The target, a transcriptional regulator from Sphingobacteriaceae (possibly just one domain of it), had this sequence: MQPAVKKSPLLFVTWQHLHILTQQCETTCRLELSRYCSKYGVERLHIYQLCEEYHLTREQLYFHLNM

The starting binder was an antibody Fv with these variable domains: VH: EVQLQQSGADLVKPGASVKLSCTASGFTITDVLMHWVKQRPEQGLEWIGRINPAKGRIKYDPKFQGKATITTDTSSNTAYLQLSSLTSEDTAVYYCASSDEYDESNMDYWGQGTSVTVSS VL: DIQMTQSPASLSASVGETVTITCRASGNIAILLAWYQQKQGKSPQLLVYSADNLADGVPSRFSGSGSGTQYSLKINSLQPEDFGSYYCQHGFSPPWTFGGGTKLEIK

A model of the two together, with the target as the first chain:
């Protein structure tokens, strides 16, 4: 089964993204990611929601993530 | 073919409850998020909430908490919306819609809608 | 909660014209904005997601743009099948809210 619209995996936040940004361990990053998902009421945190949490533009976030 | 088939129109009395159904074909509802949306003439579209059928997690718009109850039956591939204590404000067309769990900011497939009319 | 203000409420245009519909959000929605088309008597259909991405099967005469709080849907070279209502919707954080709609009438 497929939804009508597919989204790029690069549009959602992984724990590795948080590791790069915060230098915290995997367990802490996964807990923080879960906390953000609960805050936004979503199953997956969007990269643009993360930009808002860190007060970064998309370009600034991509620079920090070396993307 | 991907399709969301909704139950037929209902005419109900104030104070009663109604349970609307939305059955998926061409996909399994545990692979998506299922949303419910209310449309009244002149008032437009209002998001009621959504459920993740695989995980059982539900999110409601606060103004529908206590009014709406979203459930699923995965064995029948069906999502439900129950509306309680009906008033004239509940007269509307109700849509179900699906979204990708990777981006629930938009709704991809929509059912045909179910008209609910609340009158004495 | 974020409120969406959509304009115009109604619009009449001829086949072949170009029209633009706008939405303003009461707060930053970080391009998490969708556009839907609803033809008379039918359910809404997704046209645009994340402000400027066309849904599958949507003709290229449709385009979305915007950032921050200001967003637009543009329809180039209007066709008879474009008649209907259009709604924007933000998807930044629940509850998702919709604009009031724009009824597009073809002359």

Below, H: and L: mark the antibody's heavy and light chains, and residues without a prefix belong to the target. Numbering is sequential along each chain. Every structure and outcome here was computed, and none was measured in a lab.

The site centered on a target loop running from Gly41 to His46, flanked by the helical residues Tyr40, Tyr48, Gln49 and Glu52. In the starting model, the heavy chain gathered around Glu43 and Arg44, while CDR-L1 and CDR-L3 covered the helical side. Each mutant was built on the incumbent, the best design so far, and compared with it.

As a result of H:D103E and H:D108Y, predicted affinity was neither gained nor lost. In CDR-H3, H:Asp103 had only grazed His46, and the longer glutamate found no lasting partner. H:Asp108 had rested against Val5, whereas the tyrosine just brushed Ala4. H:Glu101 and H:Glu104 picked up contacts around Glu43 and Arg44, perhaps offsetting those losses. The starting design remained the incumbent.

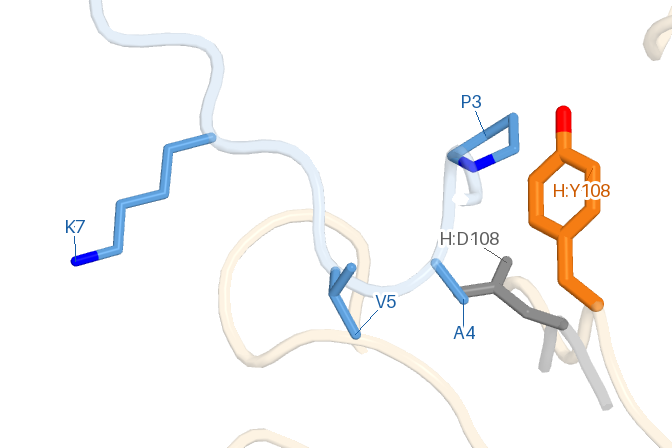
H:D108Y beside Pro3, Ala4, Val5 and Lys7, with the old side chain in gray, the new one in orange and target residues in blue. The close-ups each come from a single predicted structure, whose polar contacts are dashed; a bond that most other predictions lack is treated as absent in the text.

It seemed that H:E104D, placed in the incumbent, was unfavorable to predicted binding. H:Glu104 in CDR-H3 had lain against Val42 and hydrogen-bonded to the backbone of Glu43. With aspartate, the complex could not be modelled reliably. The replacement kept the charge but removed one methylene, which suggests that reach mattered here.

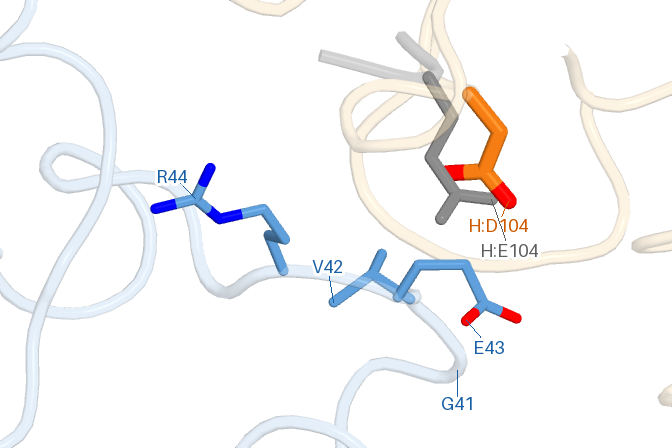
H:E104D beside the target's Gly41, Val42, Glu43 and Arg44.

With H:E104W and L:Y49E, predicted engagement with the target faded, and the binding arrangement became uncertain. Tryptophan has no carboxylate to accept a hydrogen bond from the Glu43 backbone, and it needs much more room. The framework residue L:Tyr49 had only skimmed Lys6, so the heavy-chain replacement was the likelier cause, though the pairing left that unproven.

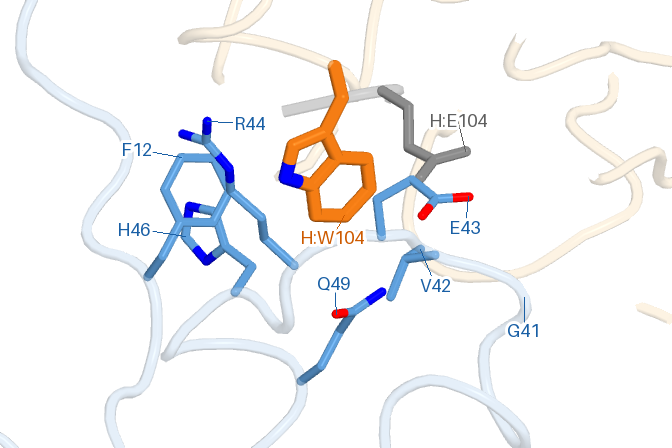
H:E104W with the target's Phe12, Gly41 through Arg44, His46 and Gln49.

All told, the mutant carrying L:L32M and L:S93K was predicted to bind more strongly. In CDR-L1, L:Leu32 had touched His46 alone, but the longer, more flexible methionine reached Tyr48 and Gln49 as well. In CDR-L3, L:Ser93 had sat against Tyr40, which the lysine only grazed. The contacts pointed toward methionine, but neither replacement was tested alone. Both entered the new incumbent.

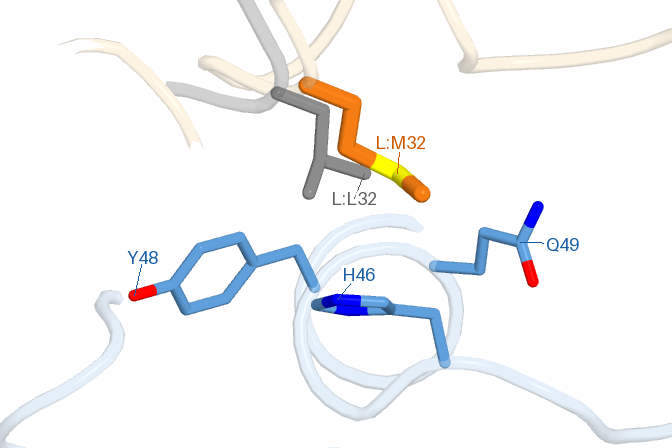
L:L32M beside the target's His46, Tyr48 and Gln49.

Predicted affinity was lost as a result of H:L33K and H:R57Y. Both original residues had met Glu43: H:Leu33 from CDR-H1 by close contact, and H:Arg57 from CDR-H2 through a salt bridge. Tyrosine cannot form that bridge, and a new lysine nearby apparently did not make up for it. No dependable model emerged to show which replacement mattered more.

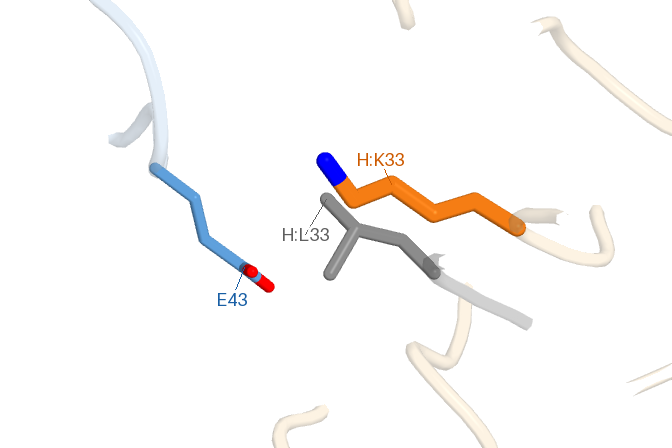
H:L33K beside the target's Glu43.

H:R57Y together with H:D103L appeared highly unfavorable to predicted binding, and the antibody's placement was again doubtful. The arginine's bridge to Glu43 was removed once more, while leucine replaced an aspartate lying loosely near Lys7, Leu11 and His46. Two setbacks sharing H:R57Y cast suspicion on it, though losing a negative charge near Lys7 may also have contributed.

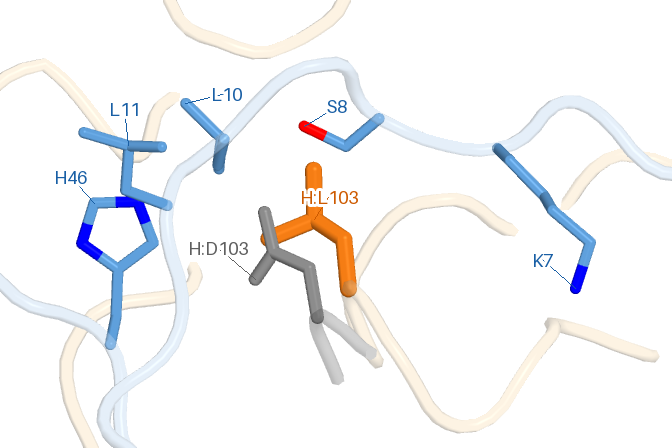
H:D103L with the target's Lys7, Ser8, Leu10, Leu11 and His46.

The mutant with H:L33D and L:P94Y likely engaged the target more weakly, according to the prediction. Aspartate put a negative charge where leucine had met Glu43, inviting repulsion. Tyrosine put a large ring into CDR-L3, where proline had lightly touched Tyr40, Gly41 and Val42. Without a trustworthy structure, both repulsion and crowding remained conjecture.

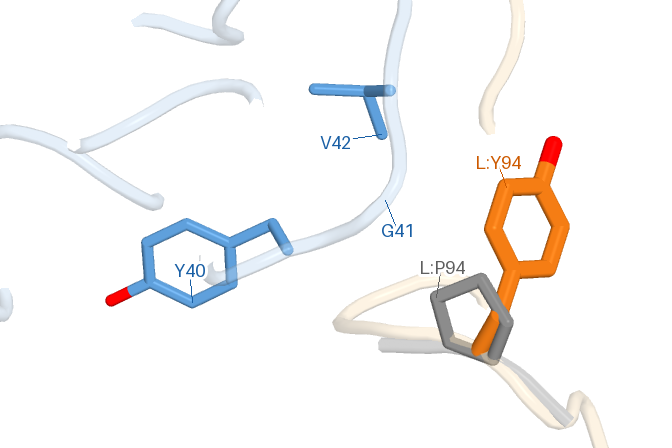
L:P94Y beside the target's Tyr40, Gly41 and Val42.

Overall, H:N52D with L:M32L gave weaker predicted binding and no settled model. H:Asn52 in CDR-H2 had leaned on Glu43 and hydrogen-bonded to it. Aspartate has nearly the same shape, but swaps the donor amide for a charge that should repel glutamate. Meanwhile, the return to leucine gave up the methionine that had spanned His46, Tyr48 and Gln49. Either could have caused the decline.

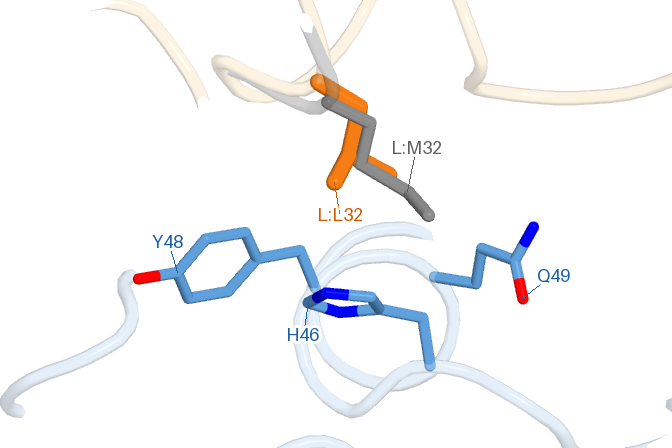
L:M32L beside the target's His46, Tyr48 and Gln49.

As a result of H:E104R and L:M32N, a great deal of predicted affinity was lost. Arginine reversed the charge of a residue that had bonded to the Glu43 backbone, close to the positive Arg44. Asparagine offered a short, polar side chain where methionine had covered His46, Tyr48 and Gln49. Both looked like poor matches, though the modelled complex was too uncertain to confirm it.

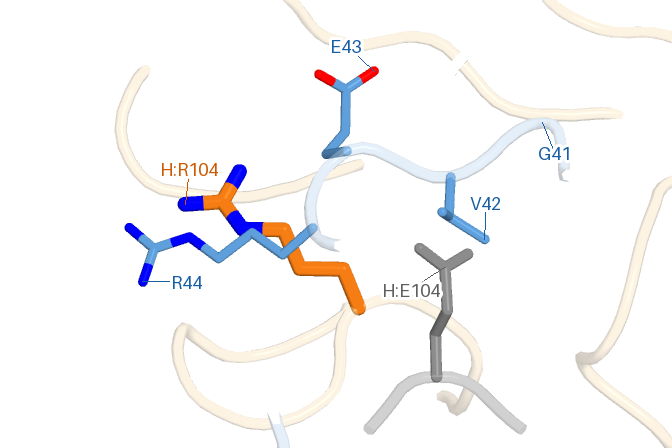
H:E104R beside the target's Gly41, Val42, Glu43 and Arg44.

Placed in the incumbent, L:I31F seemed highly favorable to predicted binding. This CDR-L1 position touched Tyr48 and Arg58 both before and after, so the gain probably came from a better fit to the same partners. A flat aromatic ring offers more surface than isoleucine and can interact well with both a tyrosine ring and an arginine's guanidinium group. This mutant became the incumbent.

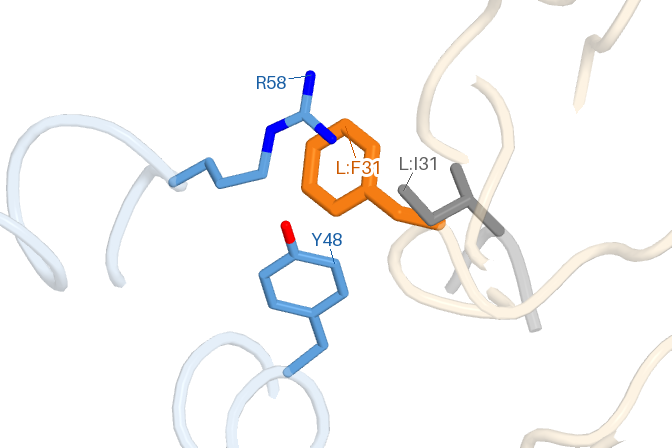
L:I31F with the target's Tyr48 and Arg58.

With H:E104T and L:Y49D, predicted engagement faded sharply. The short threonine kept neither of glutamate's contacts with Val42 and the Glu43 backbone. Aspartate also found no steady partner, although L:Tyr49 had by now settled against Lys6. The antibody shifted, and Glu43 lost both its contact with H:Leu33 and its salt bridge to H:Arg50 in CDR-H2.

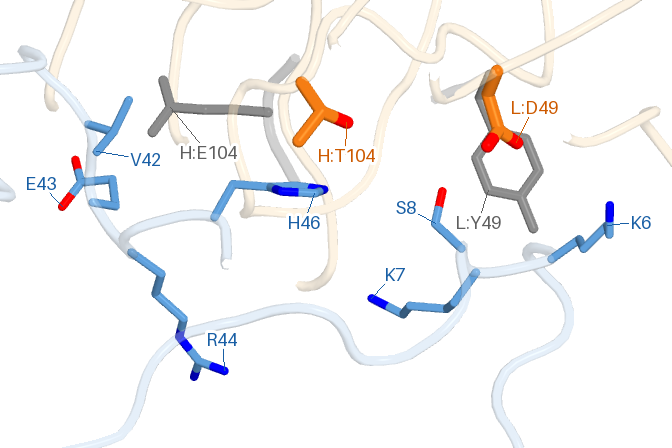
H:E104T and L:Y49D with the target's Lys6 through Ser8, Val42 through Arg44, and His46.

All told, the mutant with H:D108Y alone was predicted to bind more weakly. Aspartate had touched Val5 and Lys6, and tyrosine kept only Lys6. Elsewhere, L:Pro94 moved against Gly41 while H:Leu33 left Glu43. The same replacement had been tolerated alongside H:D103E in the starting design, so its cost apparently depended on context, in a way the contacts did not fully explain.

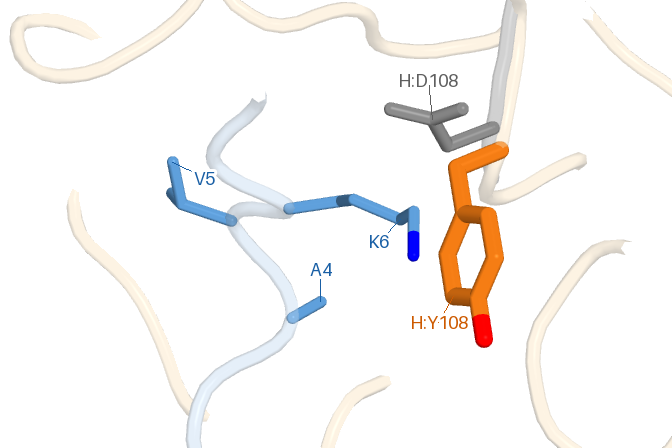
H:D108Y beside the target's Ala4, Val5 and Lys6.

H:R50D brought a large loss of predicted affinity. The arginine had formed a salt bridge with Glu43, whereas aspartate made no lasting contact with the target, and H:Leu33 also lost hold of Glu43. This single replacement suggested that a short, acidic side chain was ill suited to facing the target's glutamate.

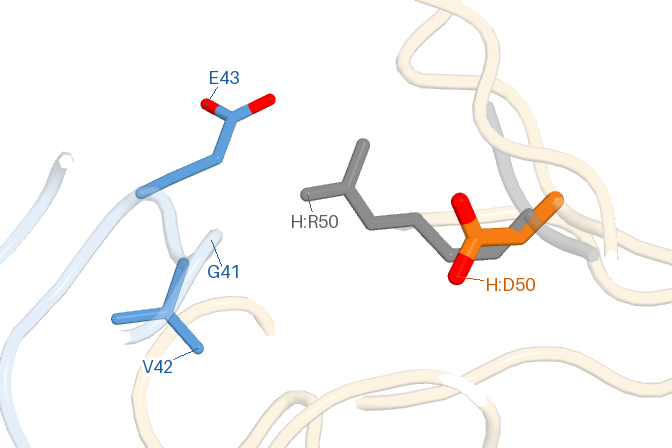
H:R50D beside the target's Gly41, Val42 and Glu43.

The pair L:Y49W and L:G91Q appeared very unfavorable to predicted binding. Tryptophan added Lys7 and Leu11 to tyrosine's contact with Lys6, and glutamine in CDR-L3 only brushed Gln49, as glycine had. H:Glu101 and H:Tyr102 gained hydrogen bonds from their backbones to Arg44, but H:Tyr102 no longer nestled against Phe12 and Arg44. The added bulk may have disturbed CDR-H3, costing more than the new contacts were worth.

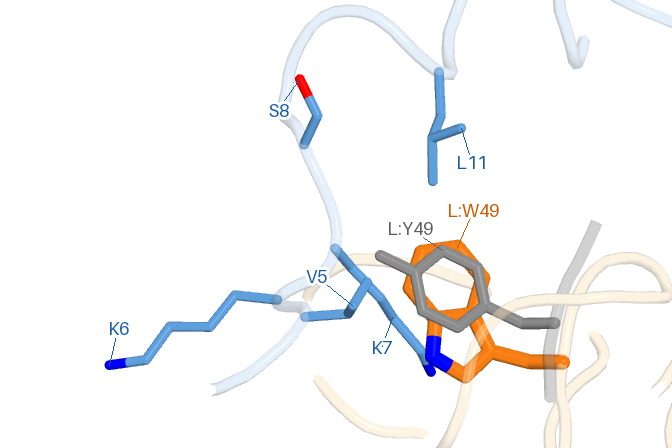
L:Y49W with the target's Val5, Lys6, Lys7, Ser8 and Leu11.

Engagement likely fell steeply in the modelled mutant carrying H:E104P and H:D108Y. Proline, with no polar side chain, lost glutamate's hold on Val42 and the Glu43 backbone, and tyrosine kept Val5 but not Lys6. L:Pro94 gained contact with Gly41, while H:Leu33 and H:Arg50 both let go of Glu43. The drop exceeded that of H:D108Y alone, implicating the proline.

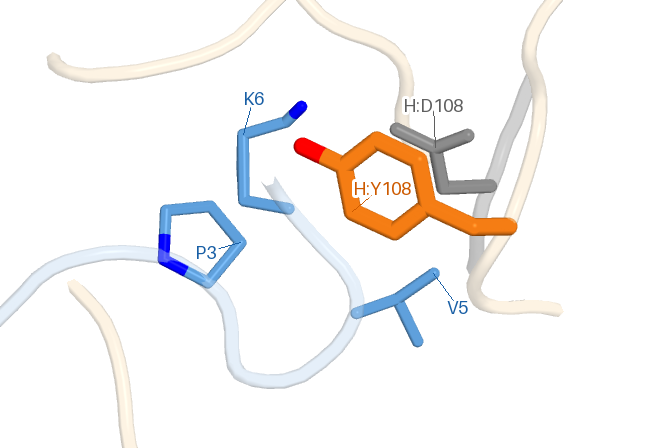
H:D108Y beside the target's Pro3, Val5 and Lys6.

On balance, H:R50K with L:P94I gave stronger predicted binding. Lysine kept the positive charge but traded the Glu43 salt bridge for a hydrogen bond to the Gly41 backbone. Isoleucine rested against Gly41 and formed a backbone-to-backbone hydrogen bond with Tyr40, plausibly because it has the amide hydrogen that proline lacks. The antibody shifted, bringing L:Trp96 onto Val42 and taking H:Tyr109 off Ala4. Neither replacement could be credited separately, and both joined the incumbent.

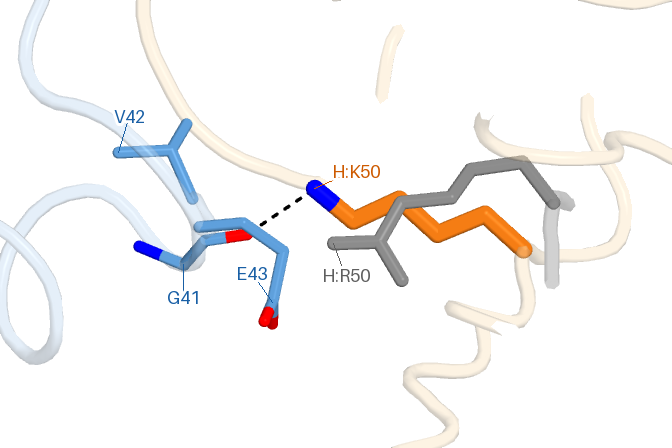
H:R50K beside the target's Gly41, Val42 and Glu43.

As a result of H:L33A and H:E104D, predicted affinity dropped heavily. Alanine no longer reached Glu43. Aspartate merely grazed Val42 and Glu43, without the hydrogen bonds that glutamate had made to the backbones of Glu43 and Arg44, and the antibody changed position. Shortening both side chains probably loosened its grip on the loop, so the incumbent stayed.

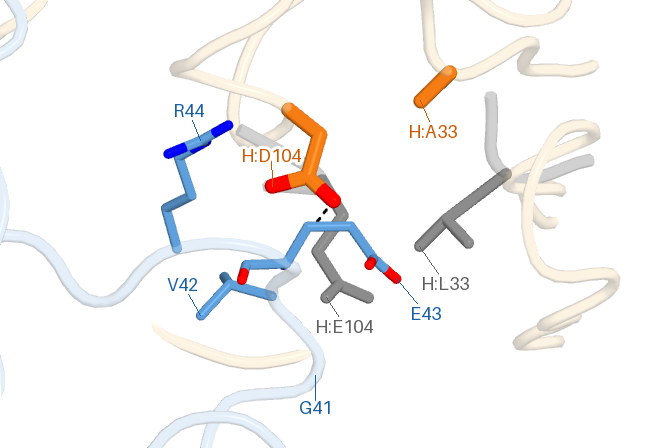
H:E104D and H:L33A with the target's Gly41, Val42, Glu43 and Arg44.

The best design overall carried H:R50K, L:I31F, L:L32M, L:S93K and L:P94I. It was predicted to bind far better than the starting antibody, with a confidently modelled interface.

Its sequence was: VH: EVQLQQSGADLVKPGASVKLSCTASGFTITDVLMHWVKQRPEQGLEWIGKINPAKGRIKYDPKFQGKATITTDTSSNTAYLQLSSLTSEDTAVYYCASSDEYDESNMDYWGQGTSVTVSS VL: DIQMTQSPASLSASVGETVTITCRASGNIAFMLAWYQQKQGKSPQLLVYSADNLADGVPSRFSGSGSGTQYSLKINSLQPEDFGSYYCQHGFKIPWTFGGGTKLEIK

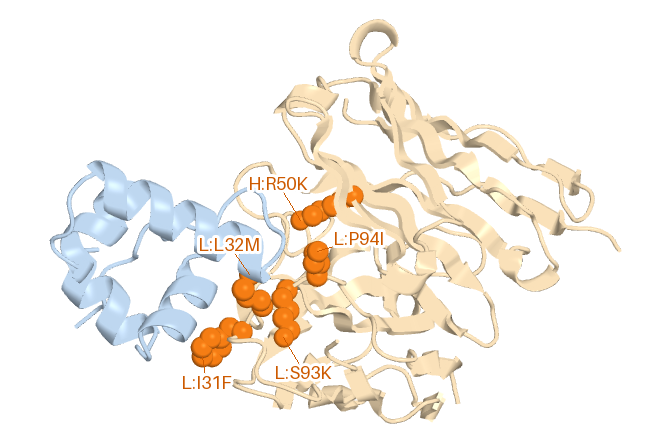
The whole final complex, with the target in pale blue, the antibody in pale orange and side chains that differ from the start as orange spheres.

Along the target loop, the predictions favored long side chains able to reach the backbone. Glutamate at H:104 lay against Val42 and bonded to the backbones of Glu43 and Arg44. Every mutant that replaced it fared worse, including the one with aspartate alone. Around Glu43, the best design kept leucine at H:33, a hydrogen-bond donor at H:52 and arginine at H:57, although these were only ever varied in pairs. Lysine at H:50 and isoleucine at L:94 together held the backbone at Tyr40 and Gly41.

On the helical side, the predictions favored broad nonpolar contact. The clearest case was phenylalanine at L:31 against Tyr48 and Arg58, joined by methionine at L:32 across His46, Tyr48 and Gln49. The untested L:Phe92 covered Tyr40, Gln49 and Glu52, while L:Asn28 bonded to Glu52 and L:Asp52 formed a salt bridge with Arg58.

The predictions argued against acidic replacements facing the Glu43 side chain, against shortening H:Glu104, and against added bulk that might pull H:Tyr102 away from Phe12 and Arg44. None of the replacements near the target's N-terminal stretch led to an improvement, even when they added contacts.